The target is a DUF4258 domain-containing protein from Candidatus Woykebacteria, possibly a single domain of the full protein. The site of interest spans helices, strands and loops, and the binder is a nanobody (VHH) of 120 residues.

Target sequence: MLNYILREIIFRNHVSDKIDIFKELGWDISFNQIKNTVNNPDLTGKTKQNQPTAITFLNQKHILRVVYEIRNDIIEVITIHISRKGRYGT

Starting nanobody: EVQLVESGGGLVQPGGSLRLSCTTSTSYFSVYDMGWYRQAPGKQRELVASIESDGSTDYADSMKGRFTISRDNARNTVFLEMNNLTTEDTAVYYCNADPLSSGGEGVTYWGQGTQVTVSS

Predicted complex (target, then binder):
């Protein structure tokens, strides 16, 4: 079976601003890494507002957490943040 | 370097309320983890509440239901609304900012503190 359909992933405008800020804080986060986190997360969850989240480990102590929503088969990344392990079931 | 300025402390009667504010100097406030800690004389500094950049909050057990932490990213400000205060809440309250820098393990920033005194 070779057919595989991926949902389109789009980003809210401020995600690029956060990428730039994280780079100044020493993190090299890319749009492709965010997409990979959504498509193949290490962990999943939800926010208090019931929005789905995807988590990947950045190192032994830190995670990248991606908050998104799905509308009409499109994934929209709402925001990202870096957090210490232990906060989101990690 | 990040500078934090707390305000809103003062003298209040038991059962009263106060709202603390902490303003930061950084334009990158929106990605910092913020928190409120307190220290009474002769006691260890303890977490009161924390708030992450996505708005996720955590509270010490004794503050649940009485204290609310919030943030206003447009004004680079974190708040602590304190209700139903008792004399055991008397302490210096400190704002804390964690920039979550990849090379800055354990480095956080503290304000100078604001005194809260609960007394009849």
């Amino acid at each position: 079976m070779l057919n595989y359909i991926l949902r389109e992933i789009i980003f809210r405008n401020h995600v690029s601003d956060k990428i730039d800020i994280f780079k100044e804080l020493g993190w090299d986060i890319s749009f492709n890494q965010i997409k990979n986190t959504v498509n193949n997360p290490d962990l999943t969850g939800k926010t208090k507002q019931n929005q789905p989240t995807a988590i990947t480990f950045l190192n032994q102590k830190h995670i990248l957490r991606v908050v998104y929503e799905i509308r009409n088969d499109i994934i929209e990344v709402i925001t990202i943040h870096i957090s210490r392990k232990g906060r989101y079931g990690t | 370097e990040v500078q934090l300025v707390e305000s809103g402390g003062g003298l209040v009667q038991p059962g009263g309320s106060l709202r603390l504010s902490c303003t930061t100097s950084t334009s990158y406030f929106s990605v910092y983890d913020m928190g409120w800690y307190r220290q009474a004389p002769g006691k260890q500094r303890e977490l009161v509440a924390s708030i992450e950049s996505d708005g996720s909050t955590d509270y010490a057990d004794s503050m649940k239901g009485r204290f609310t932490i919030s943030r206003d990213n447009a004004r680079n400000t974190v708040f602590l609304e304190m209700n139903n205060l008792t004399t055991e809440d008397t302490a210096v309250y400190y704002c804390n900012a964690d920039p979550l820098s990849s090379g800055g393990e354990g480095v956080t920033y503290w304000g100078q503190g604001t005194q809260v005194t609960v007394s009849s």

On the target, the helical part of the site includes Lys18, Ile21, Phe22 and Leu25. The strands contribute Thr47, His62, Arg65, Val67, Thr79 and His81 through Arg84, while loops add Gly26, Trp27, Lys61, Arg87 and Tyr88. Numbering runs sequentially along each chain and follows no antibody scheme.

All structures and binding effects described here are computed predictions, not measurements. Each round makes one or more swaps in the binding loops (CDRs) of the running best, initially the starting nanobody.

Round 1. The starting nanobody has no reliable placement on the target, so its CDR2 residue Ser56 has no known partners. What does Ser56Asn do?

Prediction: The variant is about as likely to bind as the start, by the model. It has no reliable placement either, leaving no contacts to interpret, and the swap is not kept.

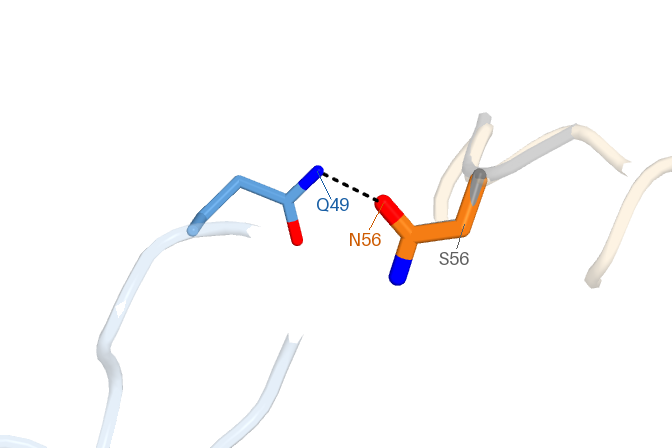
Ser56Asn near target Gln49, with the old binder overlaid on the new pose, the old side chain in gray, the new one in orange and target residues in blue. Only one of the repeated predictions is pictured each time, with dashes for its possible hydrogen bonds; only those that persist from model to model count as bonds in the text.

Round 2. Binder Tyr28, in CDR1, likewise has no assignable contacts. How does Tyr28Asn fare?

Prediction: By the model, binding becomes less likely. The nanobody's position remains uncertain, so contacts cannot explain the decline. The start is still the running best.

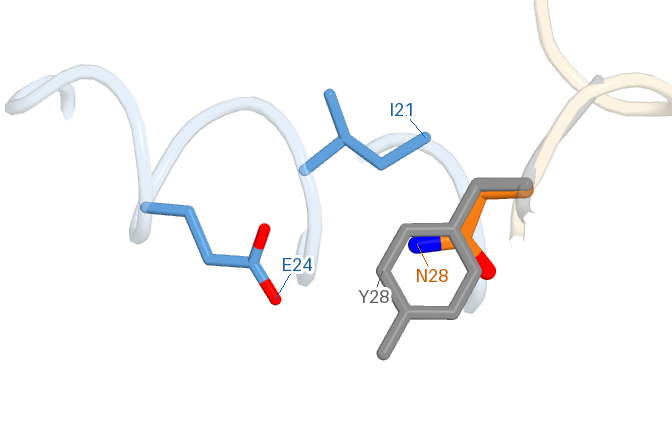
Tyr28Asn beside target Ile21 and Glu24, with the old binder overlaid on the new pose.

Round 3. Ser30 and Val31 are CDR1 neighbours, also without established partners. What follows from Ser30Tyr/Val31Glu, which adds a ring and a negative charge?

Prediction: The model finds this design less likely to bind. It yields no dependable complex, and neither swap can be blamed separately. Both are dropped.

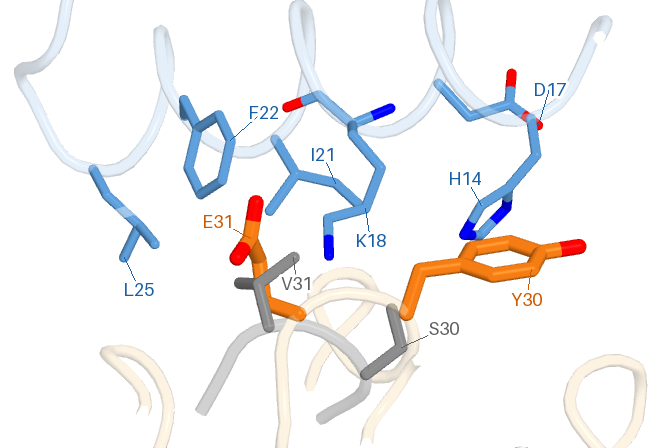
Ser30Tyr/Val31Glu with target His14, Asp17, Lys18, Ile21, Phe22 and Leu25.

Round 4. Neither Ser30 in CDR1 nor Ser102 in CDR3 has defined contacts. What happens with Ser30Glu/Ser102Ala?

Prediction: This pair is more likely to bind, by the model, and becomes the running best. The nanobody now takes a definite position. Its Ala102 forms a backbone-to-backbone hydrogen bond with target Leu25 and rests against Gly26 and Trp27, while its Glu30 grazes target Lys18 and Ile21. A methyl group may suit that loop, and an acid may suit the nearby lysine, but the credit cannot be divided.

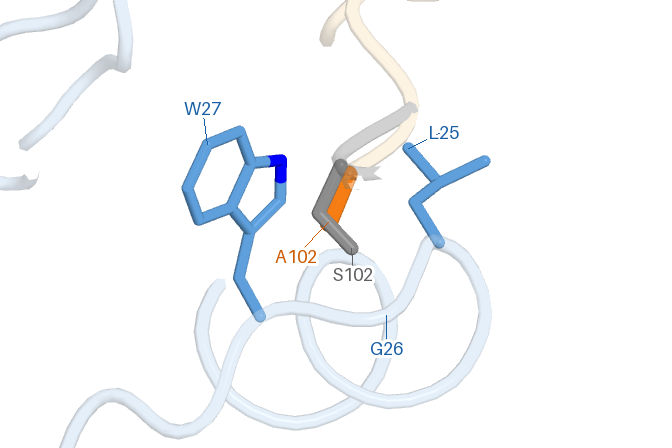
Ser102Ala with target Leu25, Gly26 and Trp27.

Round 5. Asp33 in CDR1 forms a salt bridge with target Arg87. What is the effect of lengthening it through Asp33Glu?

Prediction: Binding is more likely in the model, and Glu33 is carried forward. It makes the same salt bridge, so the contacts alone do not explain the gain. Perhaps the extra methylene lets the acid meet the arginine more comfortably.

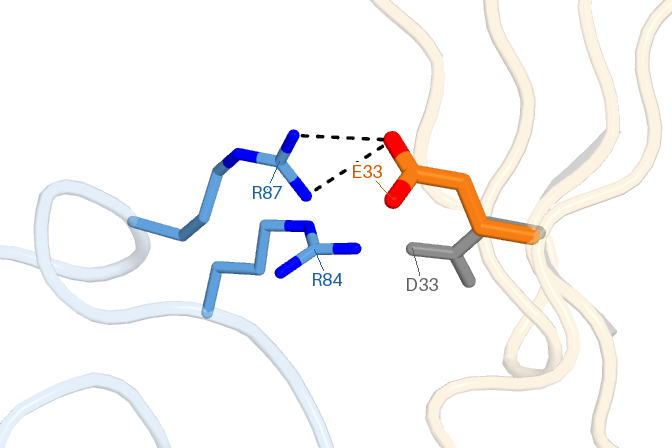
Asp33Glu with target Arg84 and Arg87.

Round 6. Asp54 in CDR2 forms a salt bridge with target Arg65, touches His81 and hydrogen-bonds to Tyr88. How does Asp54Tyr compare?

Prediction: The model rates the tyrosine design more likely to bind, making it the running best. Tyr54 lies across target Thr47, Val67, Thr79 and His81, and covering this strand surface plausibly outweighs the lost salt bridge.

Other contacts rearrange too. Binder Ser50 and Ser56 gain hydrogen bonds to target Arg87, binder Glu52 trades its salt bridge with Arg87 for a hydrogen bond to target His81, and binder Glu30 leaves target Ile21.

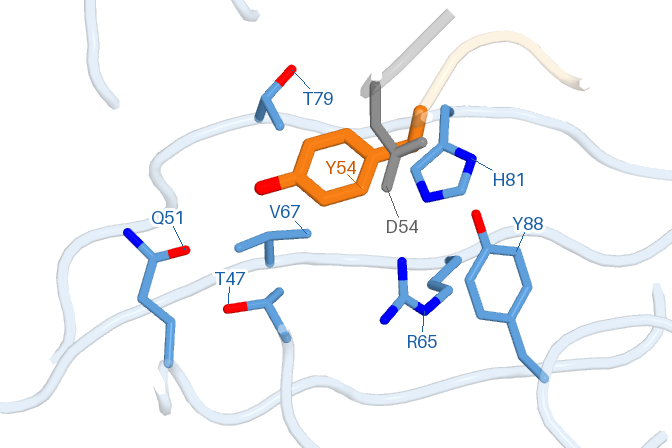
Asp54Tyr among target Thr47, Arg65, Val67, Thr79, His81 and Tyr88.

Round 7. Binder Tyr54 covers that strand surface, and binder Ala102 meets target Leu25, Gly26 and Trp27. What comes of restoring the original residues with Tyr54Asp/Ala102Ser?

Prediction: The result is less likely to bind, by the model, and is set aside. Ser102 keeps the loop contacts and adds a hydrogen bond to the target's Gly26 backbone. Asp54 pairs with target Arg65 again but leaves Thr47, Val67 and Thr79. Among other changes, binder Glu33 loses a salt bridge that it makes with target Arg84 in the running best. Round 6 suggests that removing the tyrosine is costly, while the serine's share is unknown.

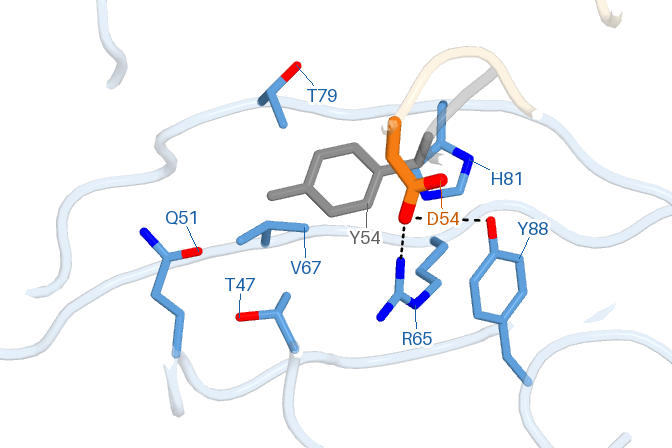
Tyr54Asp among target Thr47, Arg65, Val67, Thr79, His81 and Tyr88.

Round 8. Tyr28 in CDR1 now leans on target Ile21 and Glu24, with a hydrogen bond to the latter. What does Tyr28Thr bring?

Prediction: With threonine, the nanobody is more likely to bind according to the model, and the swap is kept. Thr28 touches only target Ile21, so no added contact explains this. Its compact, methyl-bearing side chain may fit beside the helix better than a large ring. Asparagine lacks that methyl, although round 2 tests it in a different background.

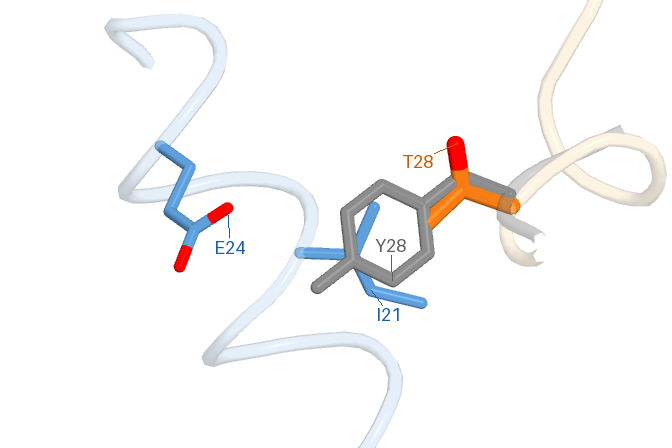
Tyr28Thr with target Ile21 and Glu24.

Round 9. Leu100 in CDR3 makes a backbone hydrogen bond with target Trp27 and lies against Arg84. How does the design respond to Leu100Asn?

Prediction: It becomes far less likely to bind, by the model, so leucine stays. The nanobody shifts, and Asn100 makes backbone hydrogen bonds with target Ser83 and Arg84 in place of Trp27. Some contacts appear elsewhere, but binder Glu33 loses its bridge to target Arg84 and binder Ser50 its bond to target Arg87. A polar amide may be a poor substitute for leucine in holding this arrangement.

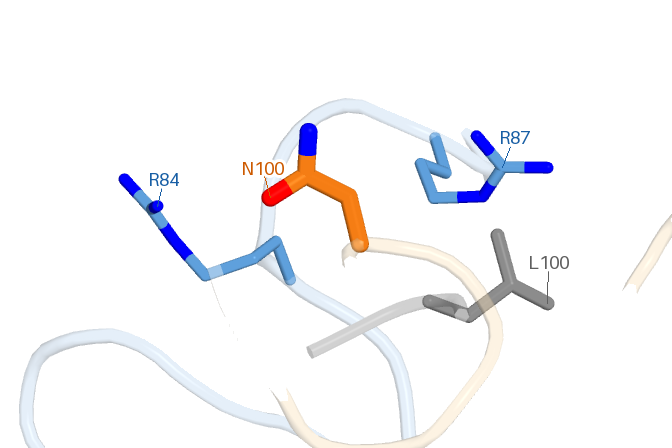
Leu100Asn near target Arg84 and Arg87, with the old binder overlaid on the new pose.

Round 10. Ser50 in CDR2 hydrogen-bonds to target Arg87, and Pro99 in CDR3 just brushes target Leu25. What about Ser50Tyr/Pro99Leu?

Prediction: The model judges binding far less likely and can no longer place the nanobody with confidence. Tyrosine might crowd the arginine, or losing proline might loosen CDR3, but the paired swaps leave this unresolved. Neither is kept.

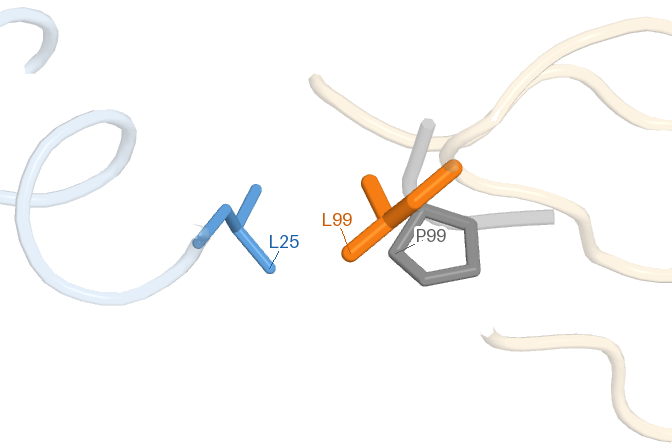
Pro99Leu beside target Leu25, with the variant overlaid on the earlier design's pose.

Round 11. Glu52 in CDR2 hydrogen-bonds to target His81 and Tyr88 and sits against Arg87 and Tyr88. What does Glu52Met change?

Prediction: This variant is far less likely to bind, by the model, and is discarded. No trustworthy pose emerges. Methionine has a similar reach but no carboxylate, suggesting that the position depends on charge or hydrogen bonding.

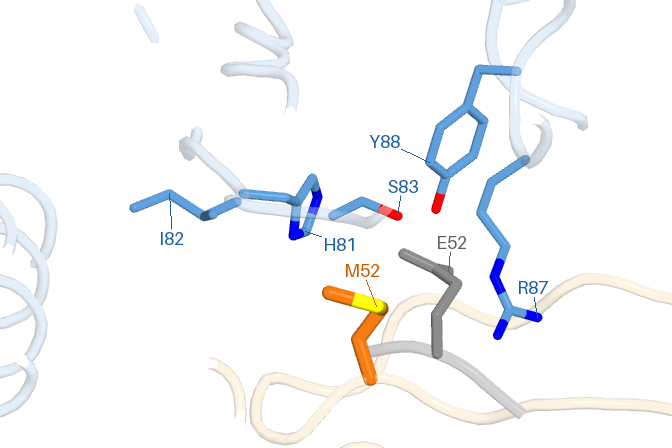
Glu52Met with target His81, Ile82, Ser83, Arg87 and Tyr88.

Round 12. Binder Glu33 forms salt bridges with target Arg84 and Arg87, while binder Glu52 meets target His81, Arg87 and Tyr88. How does Glu33Gln/Glu52Trp fare?

Prediction: By the model, the pair makes binding far less likely and leaves the nanobody's position unresolved. Removing both acids beside the target's arginines is a plausible cause, as is the bulk of tryptophan. The running best is unchanged.

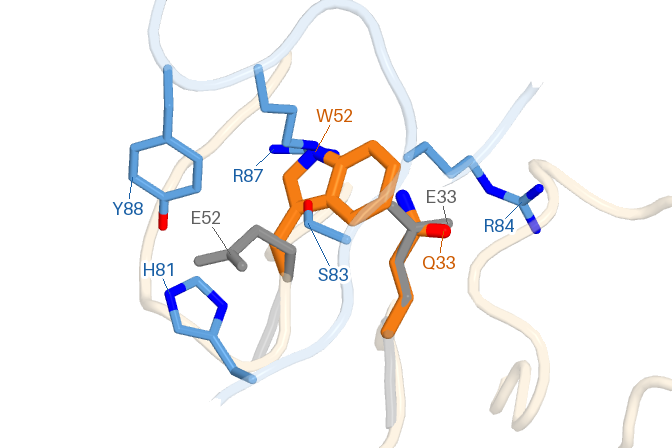
Glu33Gln/Glu52Trp near target His81, Ser83, Arg84, Arg87 and Tyr88, with the variant overlaid on the earlier design's pose.

Round 13. Binder Glu52 still contacts target His81, Arg87 and Tyr88. What follows from shortening it with Glu52Asp?

Prediction: The shorter acid gives a design more likely to bind, by the model, and it becomes the running best. Asp52 hydrogen-bonds to target Ser83 and Tyr88 and nestles against them and Arg87. Binder Leu100 gains contact with target His62 and Ile82, and binder Glu33 settles against target Arg84, though binder Glu30 loses a hydrogen bond to target His14. Keeping the charge on a shorter side chain may let the surfaces fit more closely.

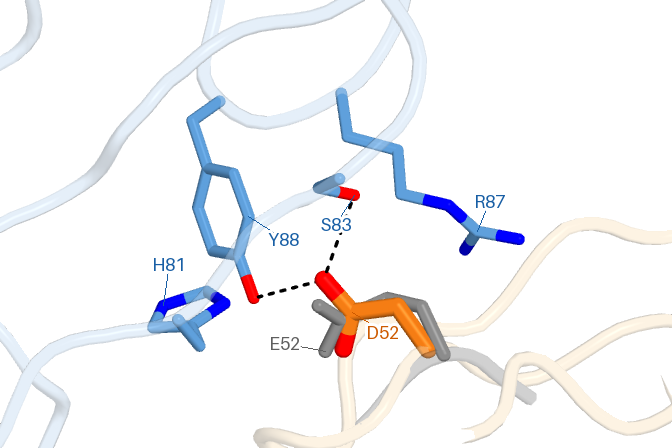
Glu52Asp with target His81, Ser83, Arg87 and Tyr88.

Round 14. Binder Glu33 pairs with target Arg84 and Arg87, and binder Tyr54 covers target Thr47, Val67, Thr79 and His81. What is the effect of Glu33Asp/Tyr54Asp?

Prediction: Binding is far less likely in the model, and both swaps are dropped. Asp33 bridges only to target Arg84. Asp54 pairs with target Arg65 and retains His81 but leaves the rest of the patch, and binder Leu100 loses target His62, Ile82 and Ser83. Given rounds 5 and 6, shorter reach and reduced coverage may both contribute.

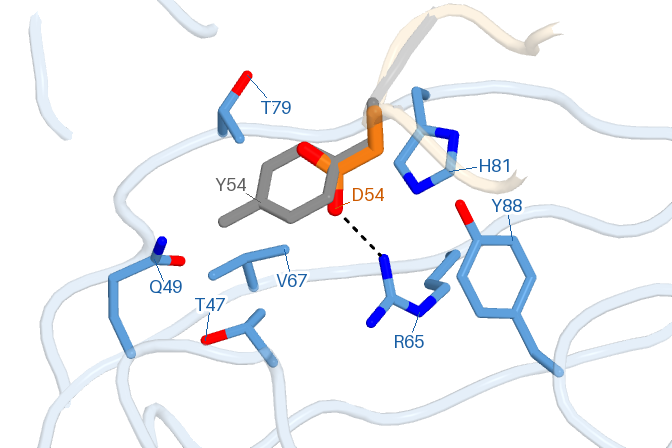
Tyr54Asp with target Thr47, Gln49, Arg65, Val67, Thr79, His81 and Tyr88.

Round 15. Binder Leu100 now sits among target His62, Ile82, Ser83 and Arg84, keeping its backbone bond to Trp27. How does Leu100Tyr compare?

Prediction: The model finds the variant less likely to bind, and leucine is retained. Tyr100 has the same partners, so its own contacts do not explain the drop. The ring may disturb target Arg84, which gains a salt bridge with binder Asp58 but loses one with binder Asp98, along with its close fit against binder Glu33.

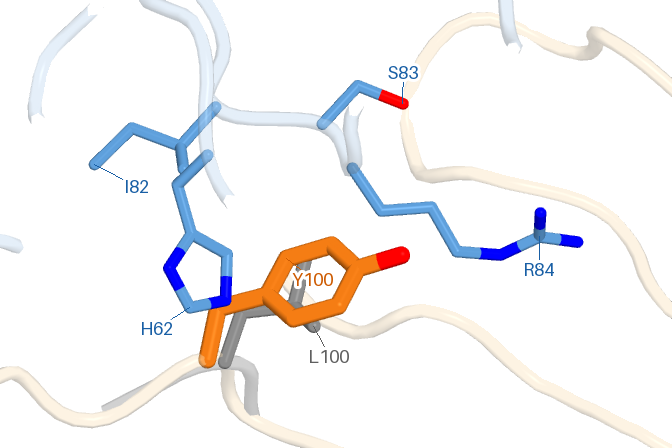
Leu100Tyr with target His62, Ile82, Ser83 and Arg84.

Round 16. Ser56 in CDR2 hydrogen-bonds to target Arg87 and touches Tyr88, while binder Leu100 has the partners just described. What happens with Ser56Thr/Leu100Asn?

Prediction: This design is less likely to bind, by the model, and is not adopted. Thr56 touches target Arg87 and Tyr88 but hydrogen-bonds only to Tyr88. Asn100 keeps target Trp27 and His62 while losing Ile82, Ser83 and Arg84. A cost from replacing leucine would agree with round 9, though threonine's effect is not isolated.

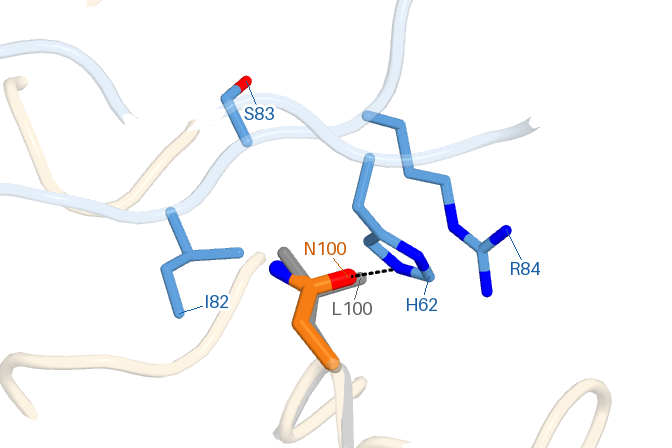
Leu100Asn with target His62, Ile82, Ser83 and Arg84.

Round 17. With binder Leu100 still against target His62, Ile82, Ser83 and Arg84, and bonded to Trp27, what does Leu100Arg do?

Prediction: Arginine leaves the nanobody far less likely to bind according to the model, so the running best stands. Arg100 makes only a backbone hydrogen bond with target His62. A long, positive side chain probably fits poorly beside the target's own Arg84.

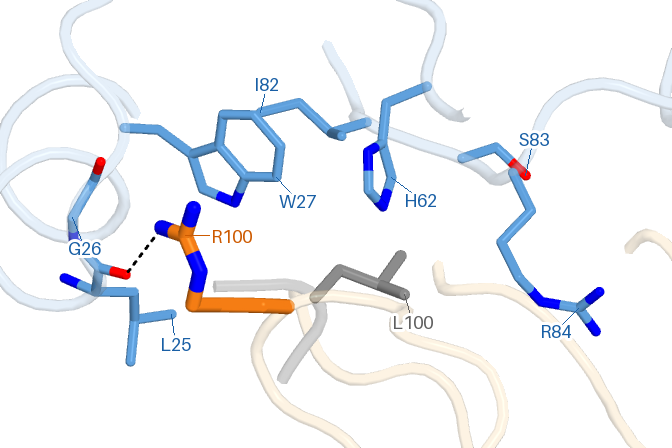
Leu100Arg with target Leu25, Gly26, Trp27, His62, Ile82, Ser83 and Arg84.

Round 18. Binder Asp52 hydrogen-bonds to target Ser83 and Tyr88 and touches Arg87. What comes of Asp52Trp?

Prediction: By the model, binding is far less likely, and the swap is rejected. No dependable complex remains to inspect. Tryptophan removes the charge and adds bulk where a short acid appears to fit best.

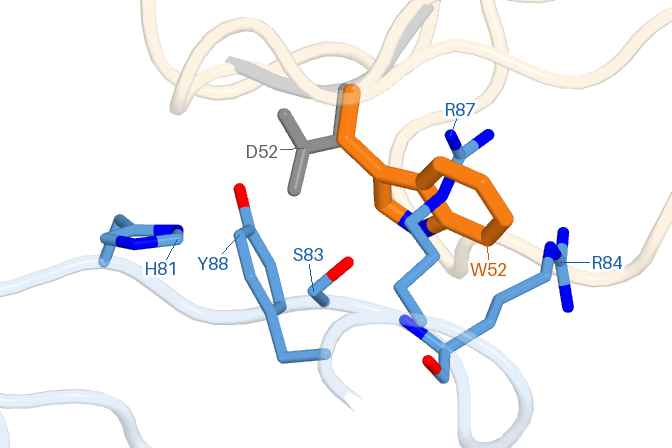
Asp52Trp near target His81, Ser83, Arg84, Arg87 and Tyr88, with the variant overlaid on the earlier design's pose.

The best design overall comes from round 13 and carries Tyr28Thr/Ser30Glu/Asp33Glu/Glu52Asp/Asp54Tyr/Ser102Ala. By the model, it is far more likely to bind than the start, and its interface is predicted with confidence.

Final nanobody: EVQLVESGGGLVQPGGSLRLSCTTSTSTFEVYEMGWYRQAPGKQRELVASIDSYGSTDYADSMKGRFTISRDNARNTVFLEMNNLTTEDTAVYYCNADPLSAGGEGVTYWGQGTQVTVSS

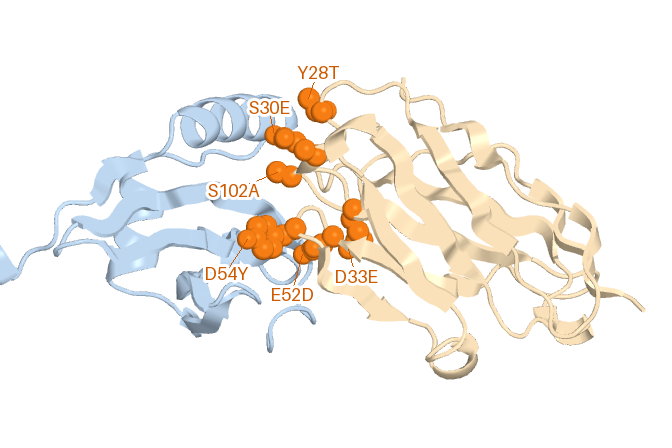
The whole final complex, with the target in pale blue, the binder in pale orange and side chains that differ from the start as orange spheres.

Against this target, the predictions favor acids of the appropriate length facing its Arg84 and Arg87: glutamate at binder position 33, and aspartate at 52, which also hydrogen-bonds to target Ser83 and Tyr88. They also favor uncharged side chains over the strands, with tyrosine at 54 covering the patch around target Val67 and leucine at 100 beside target His62 and Ile82. Near target Ile21, compact threonine is preferred at 28.

Other modelled contacts have less direct support. Binder Glu30 and Ala102 are favored as a pair. Binder Ser50 and Ser56 hydrogen-bond to target Arg87, binder Val31 and Pro99 meet the target's hydrophobic helix face, and binder Asp98 and Glu105 pair with target Arg84 and Lys61, respectively.

The predictions argue against methionine or tryptophan at binder position 52, aspartate at 33 or 54, and asparagine, tyrosine or arginine at 100, as well as the combination Ser50Tyr/Pro99Leu.